Side-chain replacements in a minibinder against adenylyl-sulfate kinase

The target is adenylyl-sulfate kinase from Actinotalea.

Target sequence: MPSPSSTTQVLLIGGRSGVGKSSAAFALAELWQQEAREHCLVDGDNLSAAYPKPFDDPDGGQLTETNLRALWRTYEAVGYRRVIYVNTVSVLEHAMVTRALGGAVELRAALLTAPDDVVAARLGERETGSALIAHLSRSAMAASRLHHEAAPWVARVPTEQRTPAQVAQELARIALGGEGQR

Starting binder sequence: MTEREREELIEILNDLLQMVVRMLNKVEKSDGENGEEKWRILQDIGYAIFRLIDELEEENRRERARRRRRNR

Predicted complex (target, then binder):
């Protein structure tokens, strides 16, 4: 087994609800398992999935950072040095992730995209009516924000007409430094 | 405000959010420098609508919990 690096390798996977980011992240983790490449997978949505929200943290951001820090200490102690971090807006959260992980961190990021009609079809497979409309509106707002605010160094990865495994192959190239010299 | 009244307002607010999304799409496709300011204003409006929906839903959840305690 190669010696662990002192630098933690992070891939941020972001994207609007309905874009397939969880499926892509699981596919990447499966690919790396088949390659015997150590990693851990963190779903950022679960780090603040609590009710009610703390009164001094209505957006859950403080809870997310606190829980990520605690969770990472457990993984780091075992010897993991490669993290897949998945959250809708994760590609905008590099400062928080760096603070939580501490130490030397090498960050890469991928923003998954898909046209509105592809997202609507995907979400419509599980939801209907006014709940679907509300979900689509929130998803579209997130996509607009991500499109506008994600920095140029964040890779854009279209997902329409691709399987999760195909998307994962591109994510692996991004994570392993195919663009590290740019 | 009753639970029913809050649900009706939530439906209106979701319709408004849908309209904001349509406006965002038009601004993103059509304008450079003027598009940036319009985009920011529309994002702020959409975010405000989203927060109000969340608050109304939270109020409904709290009222349902109180009713269930009284009726047990």
């Amino acid at each position: 087994m190669p010696s662990p690096s002192s630098t933690t390798q992070v891939l941020l996977i972001g994207g609007r609800s309905g874009v397939g980011k969880s499926s892509a992240a699981f596919a990447l983790a499966e690919l790396w398992q088949q390659e015997a490449r150590e990693h851990c997978l963190v779903d950022g949505d679960n780090l603040s999935a609590a009710y009610p929200k703390p009164f001094d943290d209505p957006d859950g951001g403080q809870l997310t950072e606190t829980n990520l820090r605690a969770l990472w200490r457990t993984y780091e102690a075992v010897g993991y040095r490669r993290v897949i971090y998945v959250n809708t807006v994760s590609v905008l959260e590099h400062a928080m992730v760096t603070r939580a992980l501490g130490g030397a961190v090498e960050l890469r990021a991928a923003l998954l995209t898909a046209p509105d009609d592809v997202v609507a079809a995907r979400l419509g497979e599980r939801e209907t009516g006014s709940a679907l409309i509300a979900h689509l509106s929130r998803s579209a707002m997130a996509a607009s924000r991500l499109h506008h605010e994600a920095a140029p160094w964040v890779a854009r990865v279209p997902t329409e007409q691709r399987t999760p495994a195909q998307v994962a192959q591109e994510l692996a190239r991004i994570a392993l430094g195919g663009e590290g010299q740019r | 405000m009753t639970e029913r009244e809050r649900e009706e307002l939530i439906e209106i607010l979701n319709d408004l959010l849908q309209m904001v999304v349509r406006m965002l799409n038009k601004v993103e496709k059509s304008d450079g420098e003027n598009g940036e300011e319009k985009w920011r204003i529309l994002q702020d409006i959409g975010y405000a609508i989203f927060r109000l929906i969340d608050e109304l839903e939270e109020e409904n959840r709290r009222e349902r919990a109180r009713r269930r305690r009284r009726n047990r």

All structures and effects on binding described here are computed, and it would take experiments to confirm them.

Round 1 makes the replacement W39->H in the binder's second helix, and predicted binding stays about the same. The tryptophan hydrogen-bonds to target S144 and lies against R145, H148 and E149. Histidine reaches less of that patch, but it keeps the S144 bond and the H148 contact while adding a bond to the S144 backbone. Elsewhere, binder D54 loses its salt bridge to target R138. A smaller aromatic ring seems an adequate substitute, but the starting design remains the reference, the design on which the next round builds.

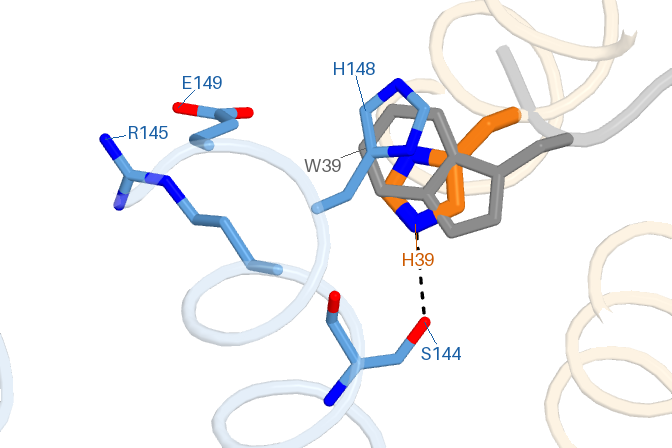
W39->H beside target S144, R145, H148 and E149, with the old side chain in gray, the new one in orange and target residues in blue. The close-ups each come from a single predicted structure, whose polar contacts are dashed; the text goes by what most predictions agree on, which may be fewer bonds.

Round 2 tries N14->A/L24->I in the first helix, and the modelled interface improves greatly. Binder N14 rests on target A134, whereas the alanine meets S130 and I133. Binder L24 sits against target M141, while the isoleucine only grazes M141 and S144. Binder L17 also loses target M141, and the D54 salt bridge goes. A small, helix-friendly alanine may let the helices settle together, though neither replacement can be credited separately. Both enter the reference.

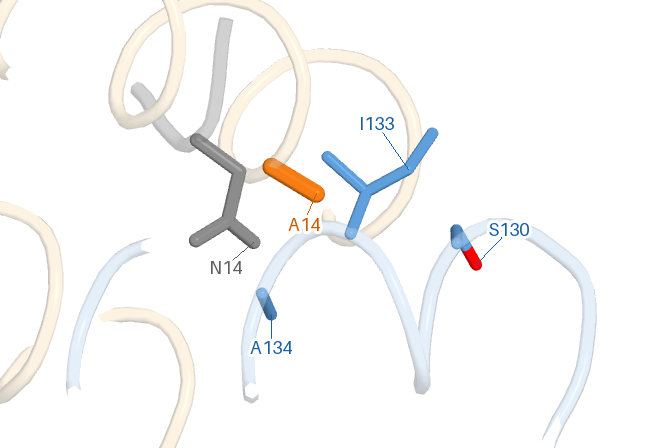
N14->A with target S130, I133 and A134.

In round 3, E58->A makes no appreciable difference to predicted binding. The glutamate, far along the second helix, leans on Y51 in a target loop, and alanine has no lasting contact. That interaction appears to contribute little, and the reference keeps E58.

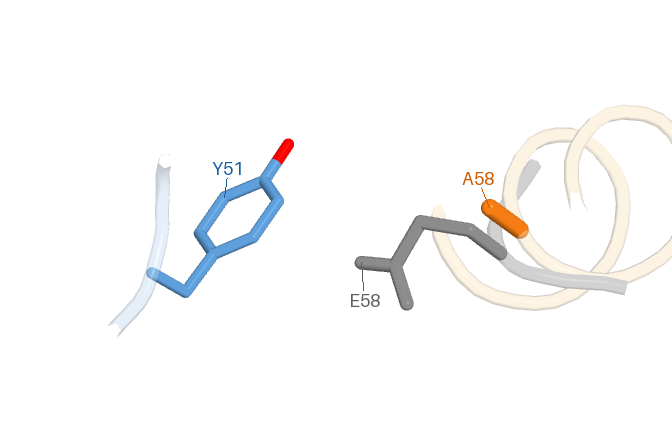
E58->A with target Y51.

Round 4 introduces L17->A, which is predicted to strengthen binding. This first-helix leucine presses against target S137, which alanine only brushes. The gains appear on the second helix: binder Y47 now lies against target M141, giving up a hydrogen bond to target D59, and binder F50 picks up target A134 and S137. Removing bulk from one helix plausibly lets the aromatic rings on the other seat better. A17 is carried forward.

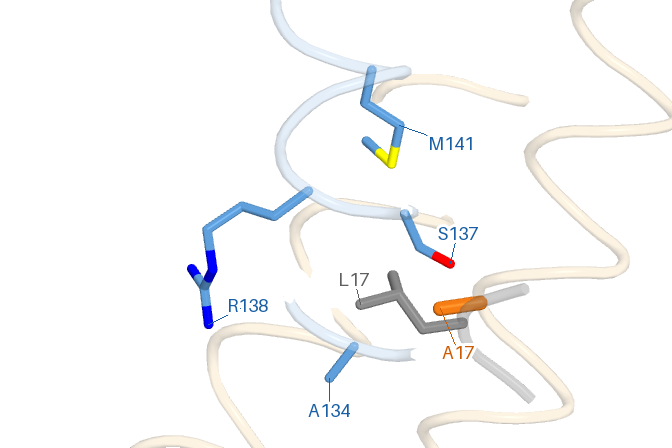
L17->A with target A134, S137, R138 and M141.

With Y47->F in round 5, the modelled interface is about as good as before. Lacking the hydroxyl, the ring makes only marginal contact with target M141, while target H148 trades a contact with binder E36 for one with binder E28. The hydroxyl therefore looks dispensable, but removing it brings no advantage, and tyrosine stays.

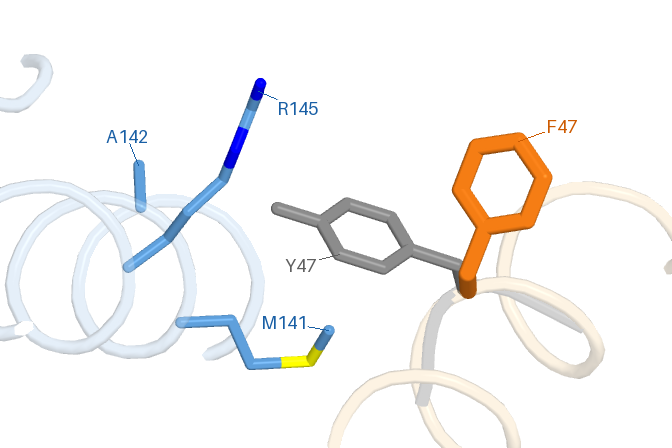
Y47->F with target M141, A142 and R145.

Round 6 tests A14->L and leaves predicted binding essentially level. In the current reference the alanine touches target I133 and A134, and leucine contacts S130 and A134 instead, with binder E11 losing its own contact with S130. This looks like an even exchange, and it shows that position 14 need not be tiny. The reference is unchanged.

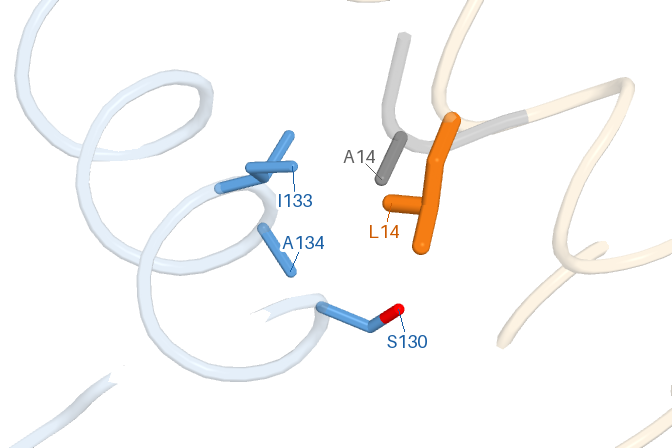
A14->L with target S130, I133 and A134.

Round 7 brings Q43->M, and the modelled interface improves. The glutamine, in the second helix, hydrogen-bonds to the backbone of target M141. Methionine gives that up to nestle against M141 and R145. Nearby, binder W39 gains a hydrogen bond to target H148 as binder E36 slips off that residue. A flexible nonpolar chain probably suits the surface formed by a methionine and an arginine's hydrocarbon stem, and it avoids the cost of stripping water from an amide. M43 joins the reference.

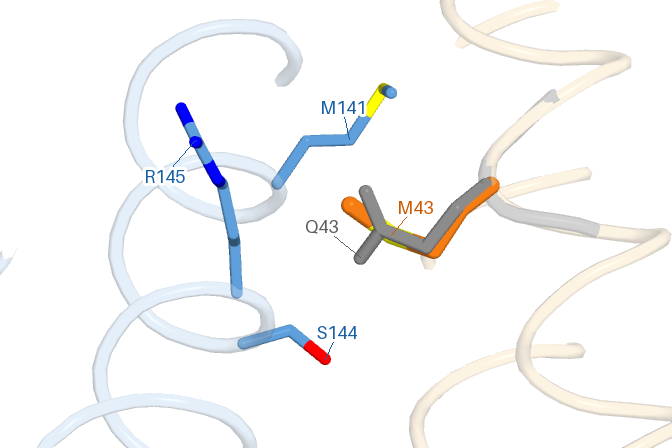
Q43->M with target M141, S144 and R145.

The pair in round 8, F50->Y/R61->A, is predicted to weaken binding. Tyrosine keeps the phenylalanine's contacts with target A134, S137, R138 and M141 and adds hydrogen bonding to the target backbone. Alanine at 61 removes a faint contact with target Y51. The contacts alone do not explain the decline. Burying a hydroxyl might cost more than its bonds repay, but this round cannot separate the two replacements, and neither is kept.

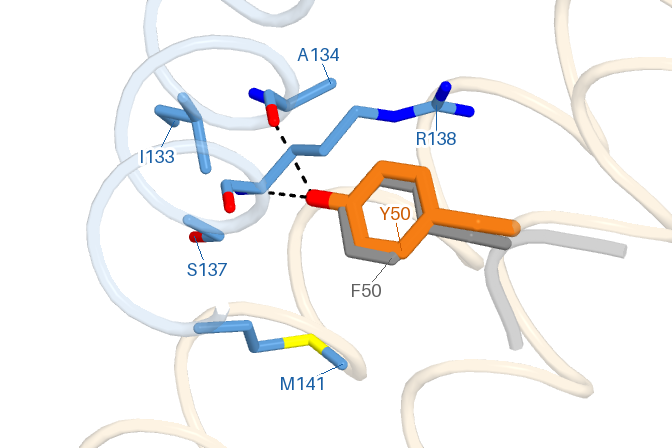
F50->Y with target I133, A134, S137, R138 and M141.

Round 9 makes R61->L alone, with no real change in predicted binding. The arginine only just reaches target Y51, and leucine makes no stable contact. Since the arginine is apparently expendable, the tyrosine becomes the likelier cause of the previous decline, although leucine is not a direct test of alanine. R61 stays in the reference.

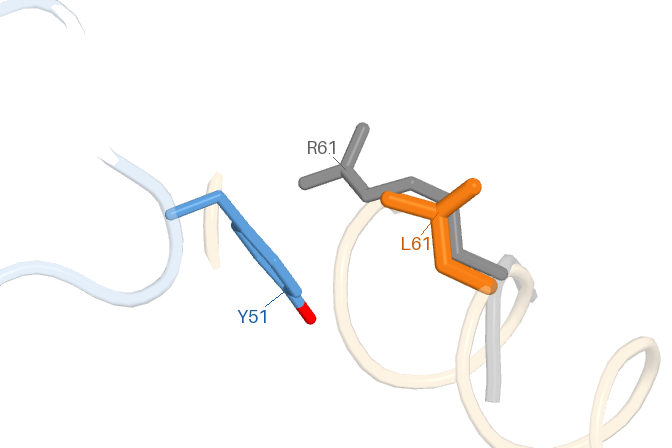
R61->L with target Y51.

Round 10 combines E11->Q/V21->L in the first helix, and the modelled interface deteriorates sharply. Glutamine touches target S130 just as glutamate does. Binder V21 fits against target S137 and A140, whereas leucine retains only A140, and a new hydrogen bond from binder Q18 to target S137 does not compensate. The longer leucine may be too bulky opposite these small residues, but the loss of negative charge at 11 could also matter. Both replacements are dropped.

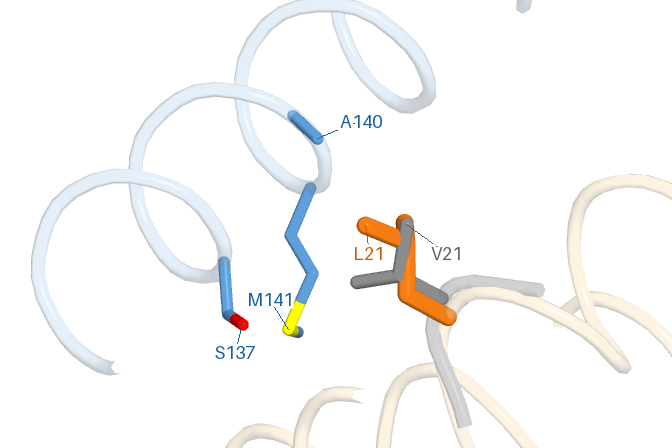
V21->L with target S137, A140 and M141.

E63->D, in round 11, is neutral for predicted binding. Neither side chain has a persistent contact with the target from this spot late in the second helix, and the charge is preserved, so little effect would be expected. The reference retains glutamate.

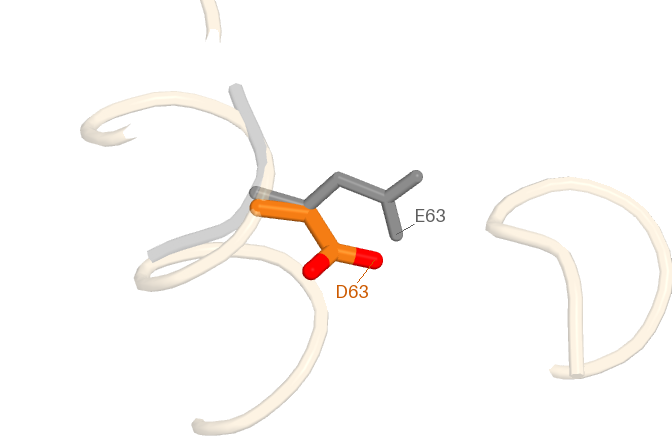
E63->D, with no target residue near enough to be drawn.

In round 12, E36->I leaves the modelled interface neither better nor worse. By now this glutamate, early in the second helix, only skims target H148, and isoleucine does the same. A charged and a nonpolar side chain faring alike suggests a peripheral position. The replacement is not adopted.

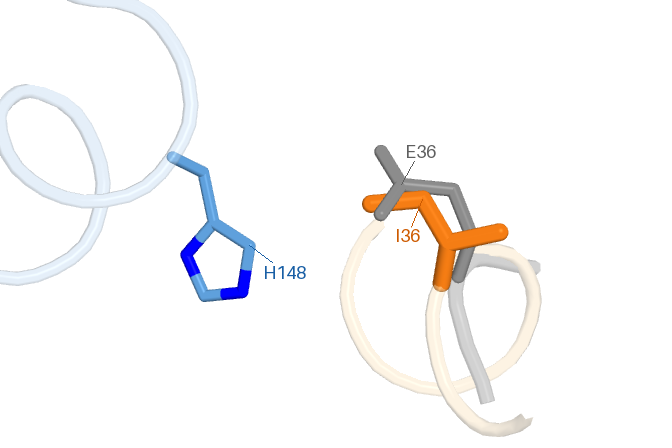
E36->I with target H148.

Round 13 tries W39->S, which is predicted to weaken binding severely. In the reference, the tryptophan hydrogen-bonds to target S144 and H148 and spreads against R145 and H148. Serine scarcely reaches S144 and H148. Its hydroxyl can form hydrogen bonds in principle, but the side chain is probably too short here, and it offers nothing like the ring's surface. Tryptophan stays.

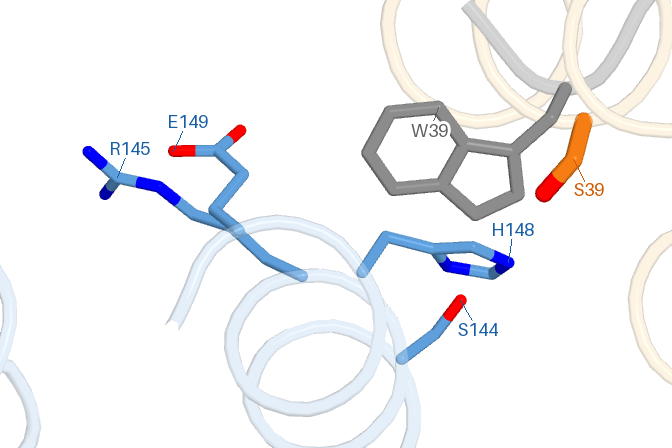
W39->S with target S144, R145, H148 and E149.

Round 14 follows with W39->E, and the modelled interface again deteriorates greatly. Glutamate manages a hydrogen bond to target H148 but loses the S144 bond and the packing, and it forms no salt bridge with target R145. Together with the tolerated histidine, tested on the starting design, this suggests that position 39 needs a ring that can both pack and hydrogen-bond. The reference stands.

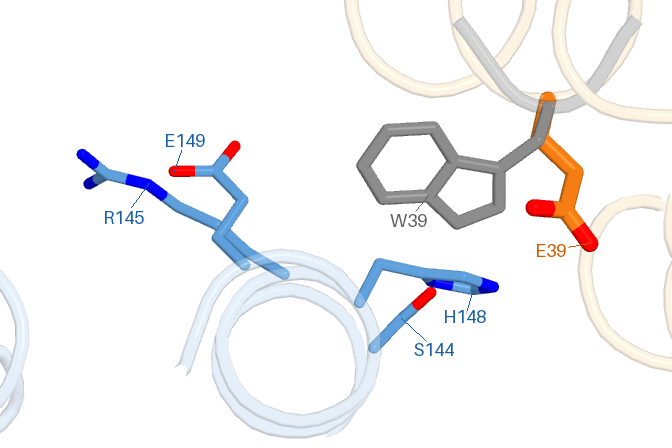
W39->E with target S144, R145, H148 and E149.

In round 15, Y47->P is predicted to weaken binding. The tyrosine's contact with target M141 disappears, and proline has no consistent partner. Binder V20 and V21 gain contact with M141, and binder A14 with target S130, without making up the difference. Proline lacks the backbone NH that a helix relies on, so it may distort the second helix as well as removing a ring that phenylalanine preserves. It is not kept.

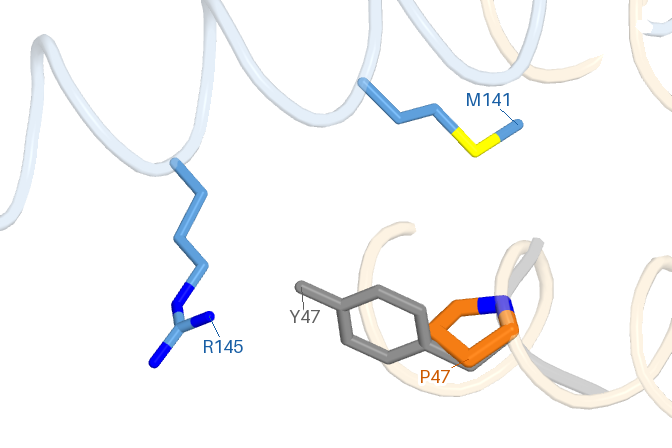
Y47->P with target M141 and R145.

The best design overall is the reference from round 7, carrying N14->A/L17->A/L24->I/Q43->M. It is predicted to bind far better than the starting design, and its interface is modelled with confidence.

Final binder sequence: MTEREREELIEILADLAQMVVRMINKVEKSDGENGEEKWRILMDIGYAIFRLIDELEEENRRERARRRRRNR

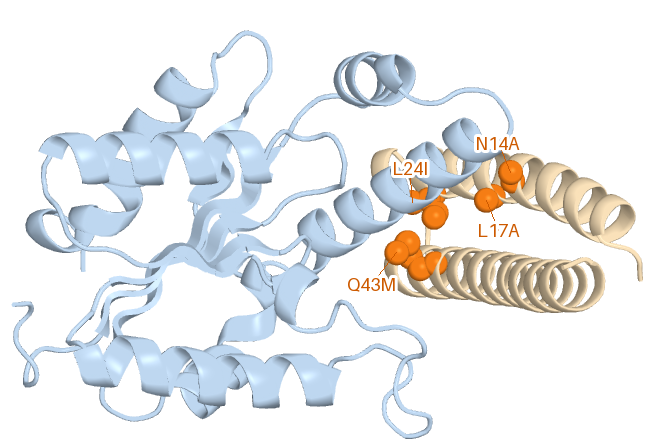
The whole final complex, with the target in pale blue, the binder in pale orange and side chains that differ from the start as orange spheres.

For this target, the predictions favor a binder that lays two helices along the helical stretch from target S130 to E149, with the large contact residues on its second helix. Binder position 39 does best with a hydrogen-bonding aromatic facing target S144 and H148. Methionine at 43 and tyrosine or phenylalanine at 47 suit the area around target M141, while phenylalanine at 50 covers target A134, S137, R138 and M141. Polar contacts surround these in the final model: binder R40 and D54 form salt bridges with target E149 and R138 respectively, and binder E28 and E58 hydrogen-bond to target S144 and Y51.

On the binder's first helix, the predictions favor mostly compact nonpolar side chains: alanine at 17, valine at 21, and alanine or leucine at 14, with isoleucine at 24 supported only as part of a pair. Binder positions 36, 58, 61 and 63 tolerate the single replacements tried. The changes to avoid are serine or glutamate at 39, proline at 47, and the combinations F50->Y/R61->A and E11->Q/V21->L. Both combinations add hydrogen bonding yet weaken predicted binding, which suggests that fit matters more on this surface than extra polar bonds.